How do you grip a protein surface that mixes greasy side chains with polar groups? On this face of a Fonsecaea 5-hydroxyisourate hydrolase, leucines and aromatic rings lie among small polar residues and exposed backbone. A binder has to cover the former without leaving the latter short of hydrogen bonds.

Target sequence: MTSPVTCHVLNTLSGTPAAGLKATLTLLLSNNNTSSQPAVSFAAVTNEDGRVKEWEKSAGRSVSDVLEGYSHGERIAWSIKFEVGPWYEEKGVESFWPEVEVKFYVKKGERHYHVPVLVGPWTYTTYRGS

Starting nanobody: QVQLVESGGGLVQAGGSLRLSCAASGRDFSRYNMGWFRQAPGKERDIVAAIMWIGDHTYYADSVKGRFTISRDNAKNTVYLQMNSLKPEDTAVYYCNAILIDIERNRLIVSWGQGTQVTVSS

Backbone model:
């Protein structure tokens, strides 16, 4: 089963997938949103291919469960934060980035969001994937 | 992809110097991150040094900092590793690699040379 939000991280220094990289998917709440919805973050670690396909549930809720709570046509900002600094440090590599955070909009009714990241100690590139 | 041919390896006394060269053939050399890796017997292939296609950014493993220098000459499609103050621990097969970022497919295109032996005698 694949989450509605996935990502794929490649290490441009070594030419390999960024395996074992901690990632946090966060619903970015506006100050004007209803106060009845708590802040929601989902944790994962990239697999051996550098991918996150499923996120740990947050307070018993999946990413799909949170998306079901959207009104039709509503567009909400989300982010994925990749902890690339500590990840590189464990490899003896000094990173210019303590972390890389990619923000994007999610709407109810869209099938899937994919966030690819090509990361190195001095550069990164991202775009909306398929 | 790019084809890579290393040269300059050999036997050298501890404290000596060697310069490795890696000649690349193929398109878009200036768009590749270039690097040197090494593999000692019974060990995994480890990164030694890398030079990025953009900016002046270089990486060196802690074990070689201050002794090794990576450089590139885009006009000659060549990357170099100047190895000074060589130690027996530097004995390994040294591999050149080239990494091209394929943004459209979110993949890295990685090419390797055949390797060149460096042996540092005490």
């Amino acid at each position: 089963m694949t989450s509605p939000v996935t990502c794929h991280v490649l290490n441009t220094l070594s030419g390999t997938p960024a395996a074992g990289l901690k990632a946090t998917l966060t619903l970015l709440l506006s100050n004007n949103n209803t106060s009845s919805q708590p802040a929601v973050s989902f944790a994962a670690v990239t697999n051996e291919d550098g991918r996150v396909k499923e996120w740990e549930k947050s307070a018993g809720r999946s990413v799909s469960d949170v998306l079901e709570g959207y009104s039709h046509g509503e567009r909400i900002a989300w982010s994925i934060k990749f902890e690339v600094g500590p990840w590189y440090e464990e490899k003896g590599v000094e990173s210019f980035w303590p972390e890389v955070e990619v923000k994007f909009y999610v709407k109810k009714g869209e099938r899937h969001y994919h966030v690819p990241v090509l990361v190195g100690p001095w550069t990164y590139t991202t775009y909306r994937g398929s | 992809q790019v084809q890579l041919v290393e040269s300059g390896g050999g036997l050298v006394q501890a404290g000596g110097s060697l310069r490795l060269s890696c000649a690349a053939s193929g398109r878009d050399f200036s768009r590749y991150n270039m690097g040197w890796f090494r593999q000692a017997p019974g060990k995994e292939r480890d990164i030694v040094a890398a030079i990025m296609w953009i900016g002046d950014h270089t990486y060196y493993a802690d074990s070689v900092k201050g002794r090794f220098t990576i450089s590139r000459d885009n006009a000659k499609n060549t990357v170099y590793l100047q190895m000074n103050s060589l130690k027996p621990e530097d004995t390994a097969v040294y591999y050149c690699n080239a990494i091209l970022i394929d943004i459209e497919r979110n993949r890295l295109i990685v090419s390797w040379g055949q390797g060149t032996q460096v042996t540092v005698s005490s």

All structures and binding outcomes here are computed, not measured. Numbering runs sequentially along each chain, without an antibody scheme. Each design makes swaps in the nanobody and is compared with the parent, the best design so far.

## Design 1

Problem: Arg107, in the CDR3 loop, only grazes the target's Leu10 and Leu118. What does Arg107Gly do?

Solution: Predicted binding is improved, and this becomes the parent. Gly107 brushes the same leucines and target Tyr127. Elsewhere, the binder's Asn33 and Ile103 lose hydrogen bonds and its Asn106 leaves target Pro116, so the contacts do not explain the gain.

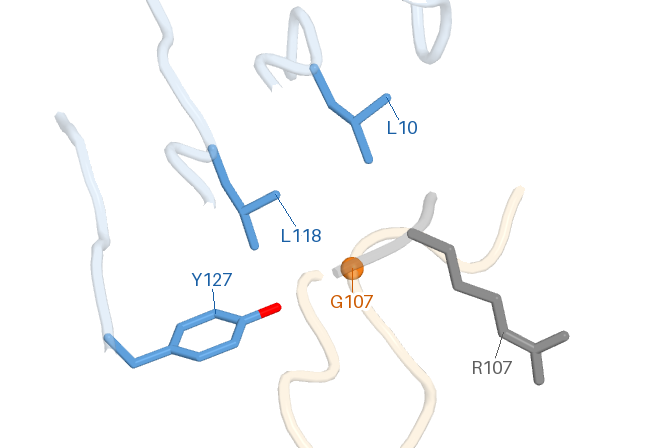
Arg107Gly near target Leu10, Leu118 and Tyr127, with the old side chain gray, the new one orange and target residues blue. In every panel, a dashed line is a polar contact in that particular model; a bond that most other predictions lack is treated as absent in the text.

## Design 2

Problem: His57 in CDR2 rests on target Trp122, while Asn106 and Gly107 only skim the target around Leu10. How does His57Tyr + Asn106Phe + Gly107Asn fare?

Solution: It comes out ahead in the prediction and is carried forward. Phe106 nestles against target His8, Leu10, Pro116, Val117, Leu118 and Tyr127. Tyr57 stays on Trp122, Asn107 grazes Leu10, and the lost hydrogen bonds return. A ring covering this largely nonpolar patch plausibly helps, though the swaps share the credit.

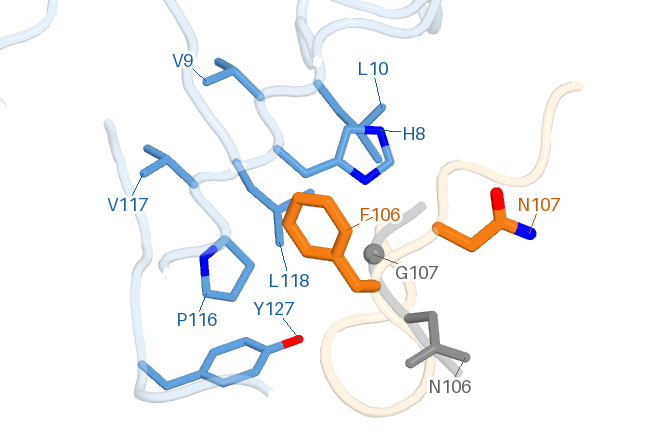
Asn106Phe + Gly107Asn beside target His8, Leu10, Pro116, Leu118 and Tyr127.

## Design 3

Problem: Ile54 grazes target Thr123, Tyr59 lies on Leu13 and Val93, Phe106 covers the Pro116 patch, and Val110 meets Gly15. What follows from Ile54Leu + Tyr59Arg + Phe106Leu + Val110Leu?

Solution: Predicted affinity is far lower, with no reliable placement of the binder. Removing rings from nonpolar surfaces, and putting a charge on one, may be responsible.

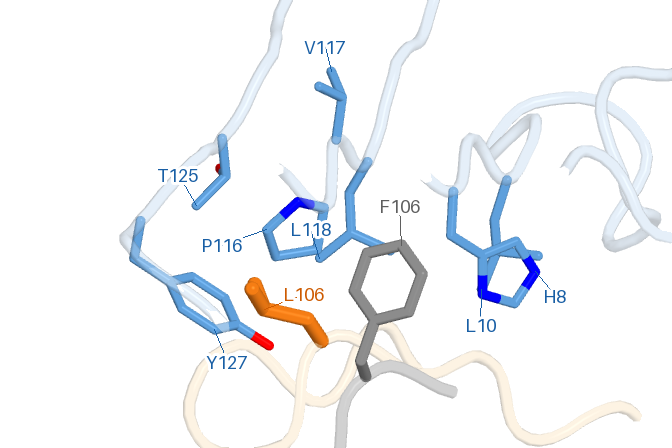
Phe106Leu overlaid on the parent's pose, near target Leu10, Pro116 and Leu118.

## Design 4

Problem: Met52 leans on target Trp122, Ile99 on Ser14 and Gly15, and Phe106 on its patch. Is there room for Met52Phe + Ile99Tyr + Phe106Tyr?

Solution: By the model, this design is far less likely to bind, and no trustworthy pose emerges. Every swap adds bulk, so crowding is a possible cause.

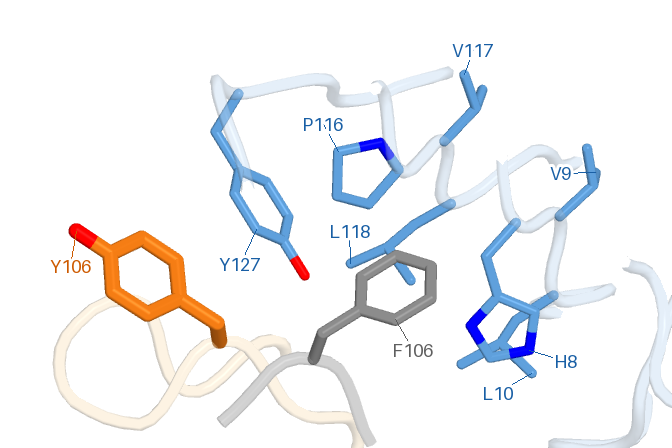
Phe106Tyr among target His8, Leu10, Pro116 and Leu118.

## Design 5

Problem: Ile103 lies against target Tyr127 and bonds to it through its backbone. Phe106 covers its patch, and Leu108 touches target Leu10, Thr12 and Gly15. What about Ile103Phe + Phe106Leu + Leu108Val?

Solution: The combination is predicted to diminish binding sharply, leaving the pose uncertain. Smaller side chains at 106 and 108 may leave the target's Leu10 region poorly covered.

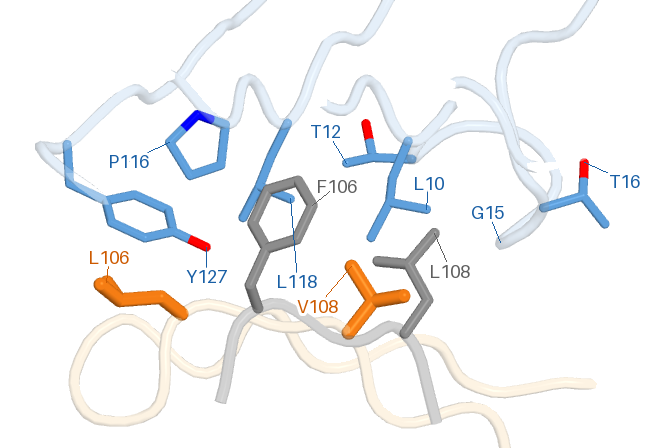
Phe106Leu + Leu108Val near target Leu10, Thr12, Gly15 and Leu118.

## Design 6

Problem: Tyr32 in CDR1 and Trp53 and Asp56 in CDR2 make no lasting target contact, while Ile103 sits on target Tyr127. What does Tyr32Arg + Trp53Ala + Asp56Gly + Ile103Phe bring?

Solution: Predicted affinity is higher, making this the new parent. Phe103 keeps the backbone bond and packing with Tyr127 and also reaches target Leu118. The other new residues remain out of contact. The broader ring may help, but so might indirect changes in loop shape.

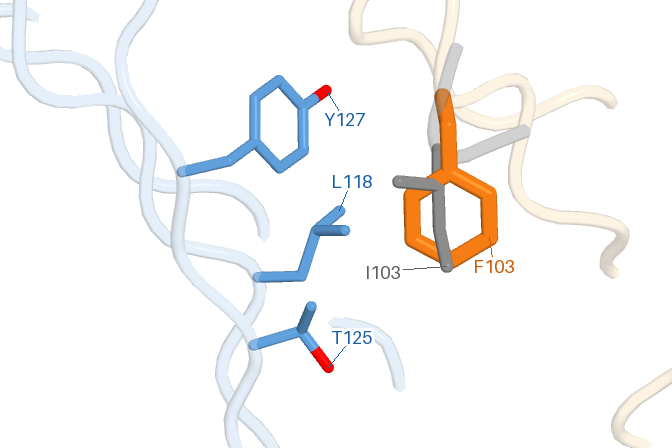
Ile103Phe beside target Leu118, Thr125 and Tyr127.

## Design 7

Problem: Met52 and Tyr57 both press on target Trp122, and Phe103 spans Leu118 and Tyr127. How does Met52Ile + Tyr57Gln + Phe103Val compare?

Solution: It comes out behind in the prediction. Ile52 and Gln57 still meet Trp122, and Val103 keeps its partners while adding target Thr125. The contacts offer no clear explanation, although smaller side chains may cover those partners less fully than rings.

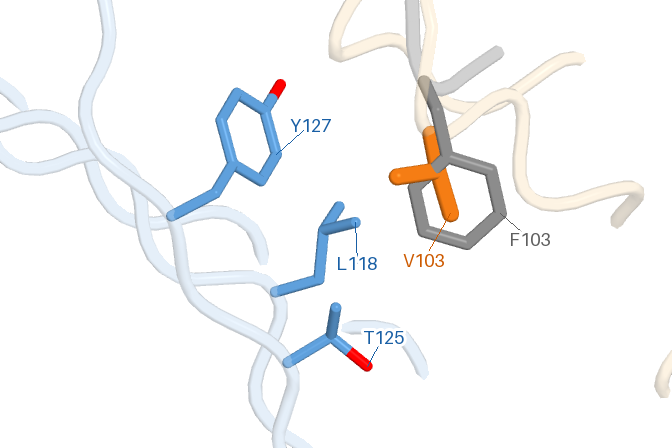
Phe103Val next to target Leu118, Thr125 and Tyr127.

## Design 8

Problem: The parent holds target Trp122 with Met52 and Tyr57, Leu118 and Tyr127 with Phe103, and the patch of His8, Leu10, Pro116, Val117 and Leu118 with Phe106. What happens with Met52Arg + Tyr57Phe + Phe103Leu + Phe106Asp?

Solution: Predicted binding is greatly reduced. Asp106 hydrogen-bonds to target His8 and His114 but gives up Leu10, Val117 and Leu118. Leu103 also leaves Leu118, and the binder's Asn33 loses its bond to target Thr12. Arg52 and Phe57 stay on Trp122. The new polar bonds probably cannot repay the lost nonpolar packing.

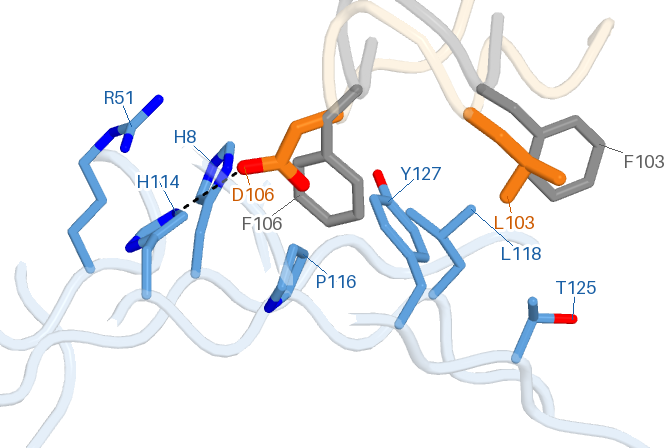
Phe106Asp + Phe103Leu near target His8, His114, Pro116, Leu118 and Tyr127.

## Design 9

Problem: Phe106 lies across target His8, Leu10 and Pro116 through Leu118. What is the effect of Phe106Met alone?

Solution: The model makes binding far less likely. Met106 keeps Leu118 but shifts toward target Thr125, Thr126 and Tyr127. The binder's Ile101 and Phe103 both lose Leu118, and Phe103 loses its backbone bond. This lone swap shows that being hydrophobic is not enough here: the flat, rigid ring probably seats the whole loop.

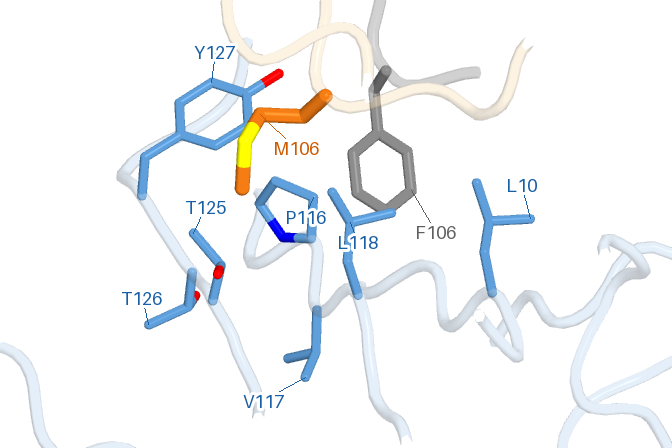
Phe106Met with target Leu10, Pro116, Leu118, Thr125 and Tyr127.

## Design 10

Problem: Tyr57 rests on target Trp122, Phe106 covers its patch, and Asn107 skims Leu10. Where does Tyr57Arg + Phe106Leu + Asn107Arg land?

Solution: It falls far behind in the prediction. Arg57 stays on Trp122 and Arg107 remains peripheral, but Leu106 slides toward target Thr125 and Tyr127. The binder's Leu108 gains target Leu118, while Ile101 and Phe103 lose it. The resemblance to methionine's shift points to position 106 as the likely cause.

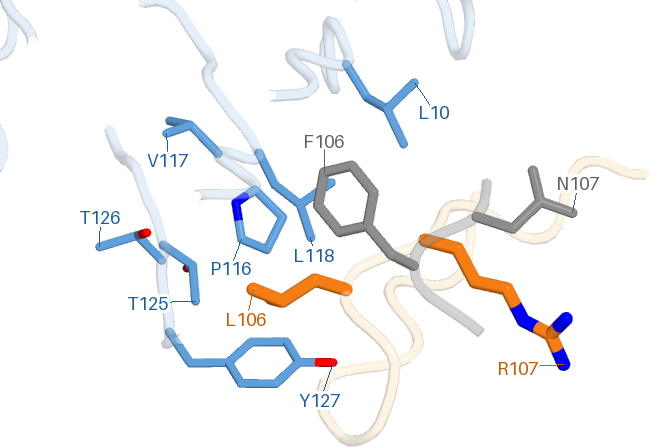
Phe106Leu + Asn107Arg near target Leu10, Leu118, Thr125 and Tyr127.

## Design 11

Problem: Tyr57 meets target Trp122, Phe106 and Leu108 share Leu10, and Leu108 and Val110 share Gly15. What comes of Tyr57Gln + Phe106Tyr + Leu108Tyr + Val110Tyr?

Solution: Predicted affinity is much lower, and the model finds no convincing arrangement. The clustered tyrosines may be too bulky for a loop lying so close to the target.

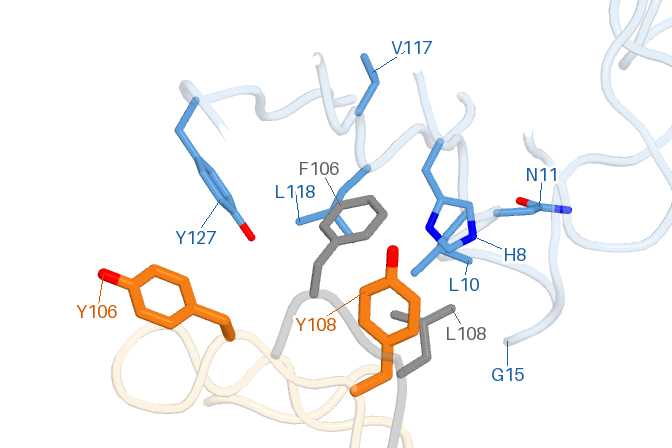
Phe106Tyr + Leu108Tyr overlaid on the parent's pose, near target Leu10, Gly15 and Leu118.

## Design 12

Problem: Arg31 has no stable target contact, Tyr57 lies on target Trp122, Phe103 spans Leu118 and Tyr127, and Asn107 grazes Leu10. What does Arg31Lys + Tyr57His + Phe103Ile + Asn107Arg change?

Solution: Predicted binding is essentially unchanged, so the parent stays. His57 keeps Trp122, Ile103 keeps Tyr127 but not Leu118, and Lys31 and Arg107 contribute little contact. Positions 57, 103 and 107 are back to their starting residues, which suggests they are fairly forgiving with Phe106 in place. It also weakens the case that Phe103 drove design 6.

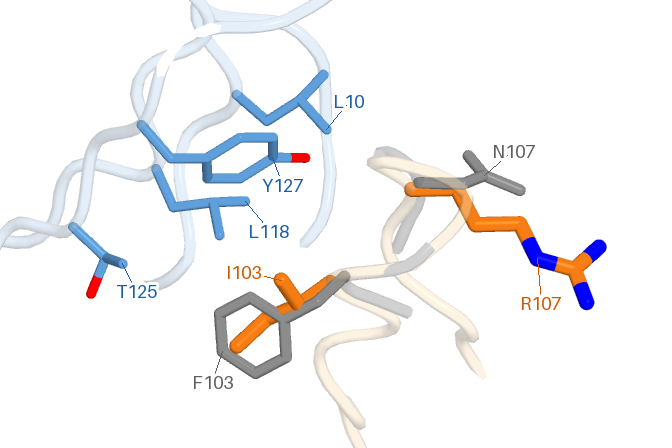
Phe103Ile + Asn107Arg beside target Leu10, Leu118 and Tyr127.

## Design 13

Problem: Ile99 touches target Gly15, Ile101 bridges Thr12 and Leu118, and Phe106 covers its patch. How does the polar set Ile99Asn + Ile101Gln + Phe106Ser do?

Solution: It is predicted to diminish binding greatly. Asn99 bonds to the backbone of target Thr12, Gln101 to Thr125, and Ser106, through its backbone, to His8. Yet position 106 loses Leu10, Val117 and Leu118, and Asn33 loses its own bond to Thr12. Hydrogen bonds, which water can also supply, again seem a poor trade for nonpolar cover.

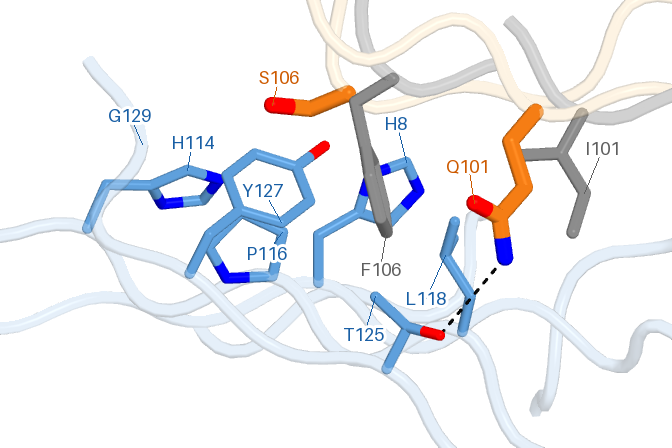
Phe106Ser + Ile101Gln near target His8, Pro116, Leu118 and Thr125.

## Design 14

Problem: Phe103 holds target Leu118 and Tyr127, Phe106 covers its patch, Asn107 skims Leu10, and Val110 meets Gly15. What results from Phe103Leu + Phe106Pro + Asn107Lys + Val110Pro?

Solution: Predicted binding is severely reduced. Pro106 moves onto target Leu118 and Tyr127, taking over the backbone bond. Leu103 and Lys107 only graze the target, and Pro110 loses touch. Proline restricts the backbone, so these swaps probably reshape CDR3 as well as removing its rings.

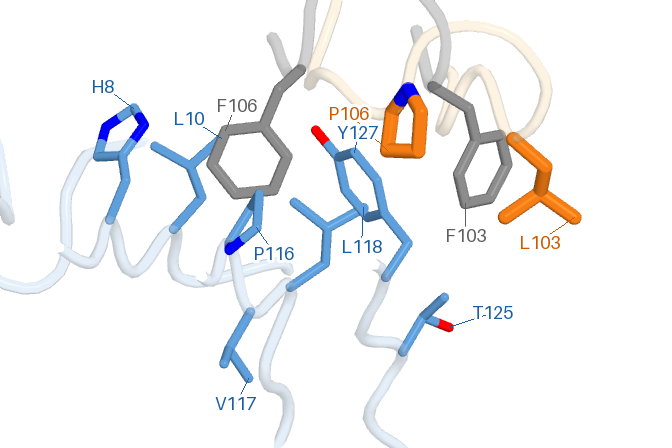
Phe106Pro + Phe103Leu with target Leu10, Pro116, Leu118 and Tyr127.

## Design 15

Problem: Ile54 and Thr58 brush target Thr123 and Trp122, respectively. Ile101 bridges Thr12 and Leu118, and Phe106 covers its patch. What does Ile54Leu + Thr58Ser + Ile101Thr + Phe106Tyr yield?

Solution: This design comes out far behind in the prediction. Leu54 and Ser58 remain marginal, and Thr101 loses Thr12. Tyr106 keeps target Pro116 but leaves the leucines for Tyr127 and Gly129, hydrogen-bonding to Ser130. Its hydroxyl may draw the ring off the patch, although tyrosine is never tried alone.

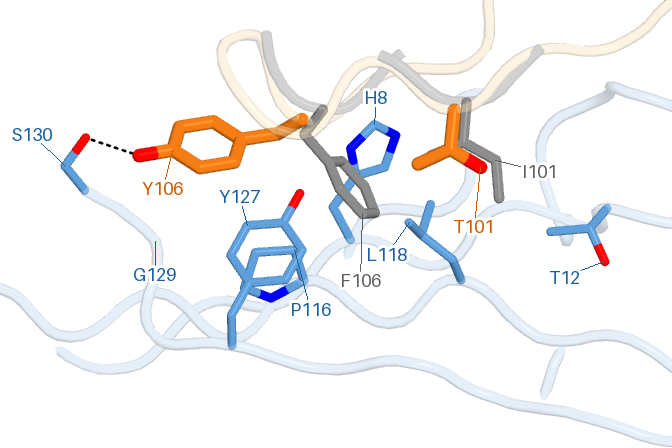
Phe106Tyr + Ile101Thr near target Thr12, Pro116, Leu118, Tyr127 and Ser130.

## What the target wants

Design 6 is the best overall, with a confidently modelled interface and far higher predicted affinity than the start. It carries Tyr32Arg + Trp53Ala + Asp56Gly + His57Tyr + Ile103Phe + Asn106Phe + Arg107Asn.

Final sequence: QVQLVESGGGLVQAGGSLRLSCAASGRDFSRRNMGWFRQAPGKERDIVAAIMAIGGYTYYADSVKGRFTISRDNAKNTVYLQMNSLKPEDTAVYYCNAILIDFERFNLIVSWGQGTQVTVSS

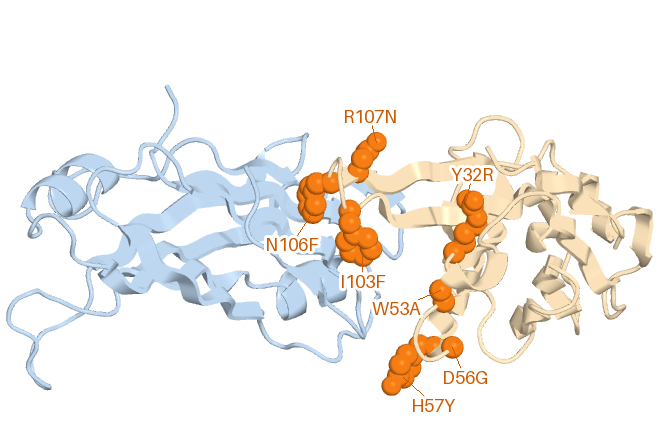
The final complex, with the target pale blue, the binder pale orange and side chains that differ from the start as orange spheres.

Above all, the predictions favor phenylalanine at binder position 106, covering target His8, Leu10 and Pro116 through Leu118. Every design that replaces it falls far behind, though only methionine is tested alone. Position 103 accepts phenylalanine or isoleucine against target Tyr127, with a backbone hydrogen bond. Position 107 tolerates varied side chains.

The favored designs keep aliphatic Ile99, Ile101, Leu108 and Val110 over the target's Leu10, Thr12, Gly15 and Leu118. Met52 and a ring at 57, tyrosine or histidine, cover target Trp122. Framework Ile47 and Tyr59 cover target Leu13, and Asn33 bonds to the backbone of target Thr12. These supporting roles are less certain, because none is tested in isolation.

The predictions argue against exchanging nonpolar packing for hydrogen bonds, and against losing the phenylalanine at 106. Extra bulk or prolines in CDR3 also look risky, though they are only tried alongside that loss.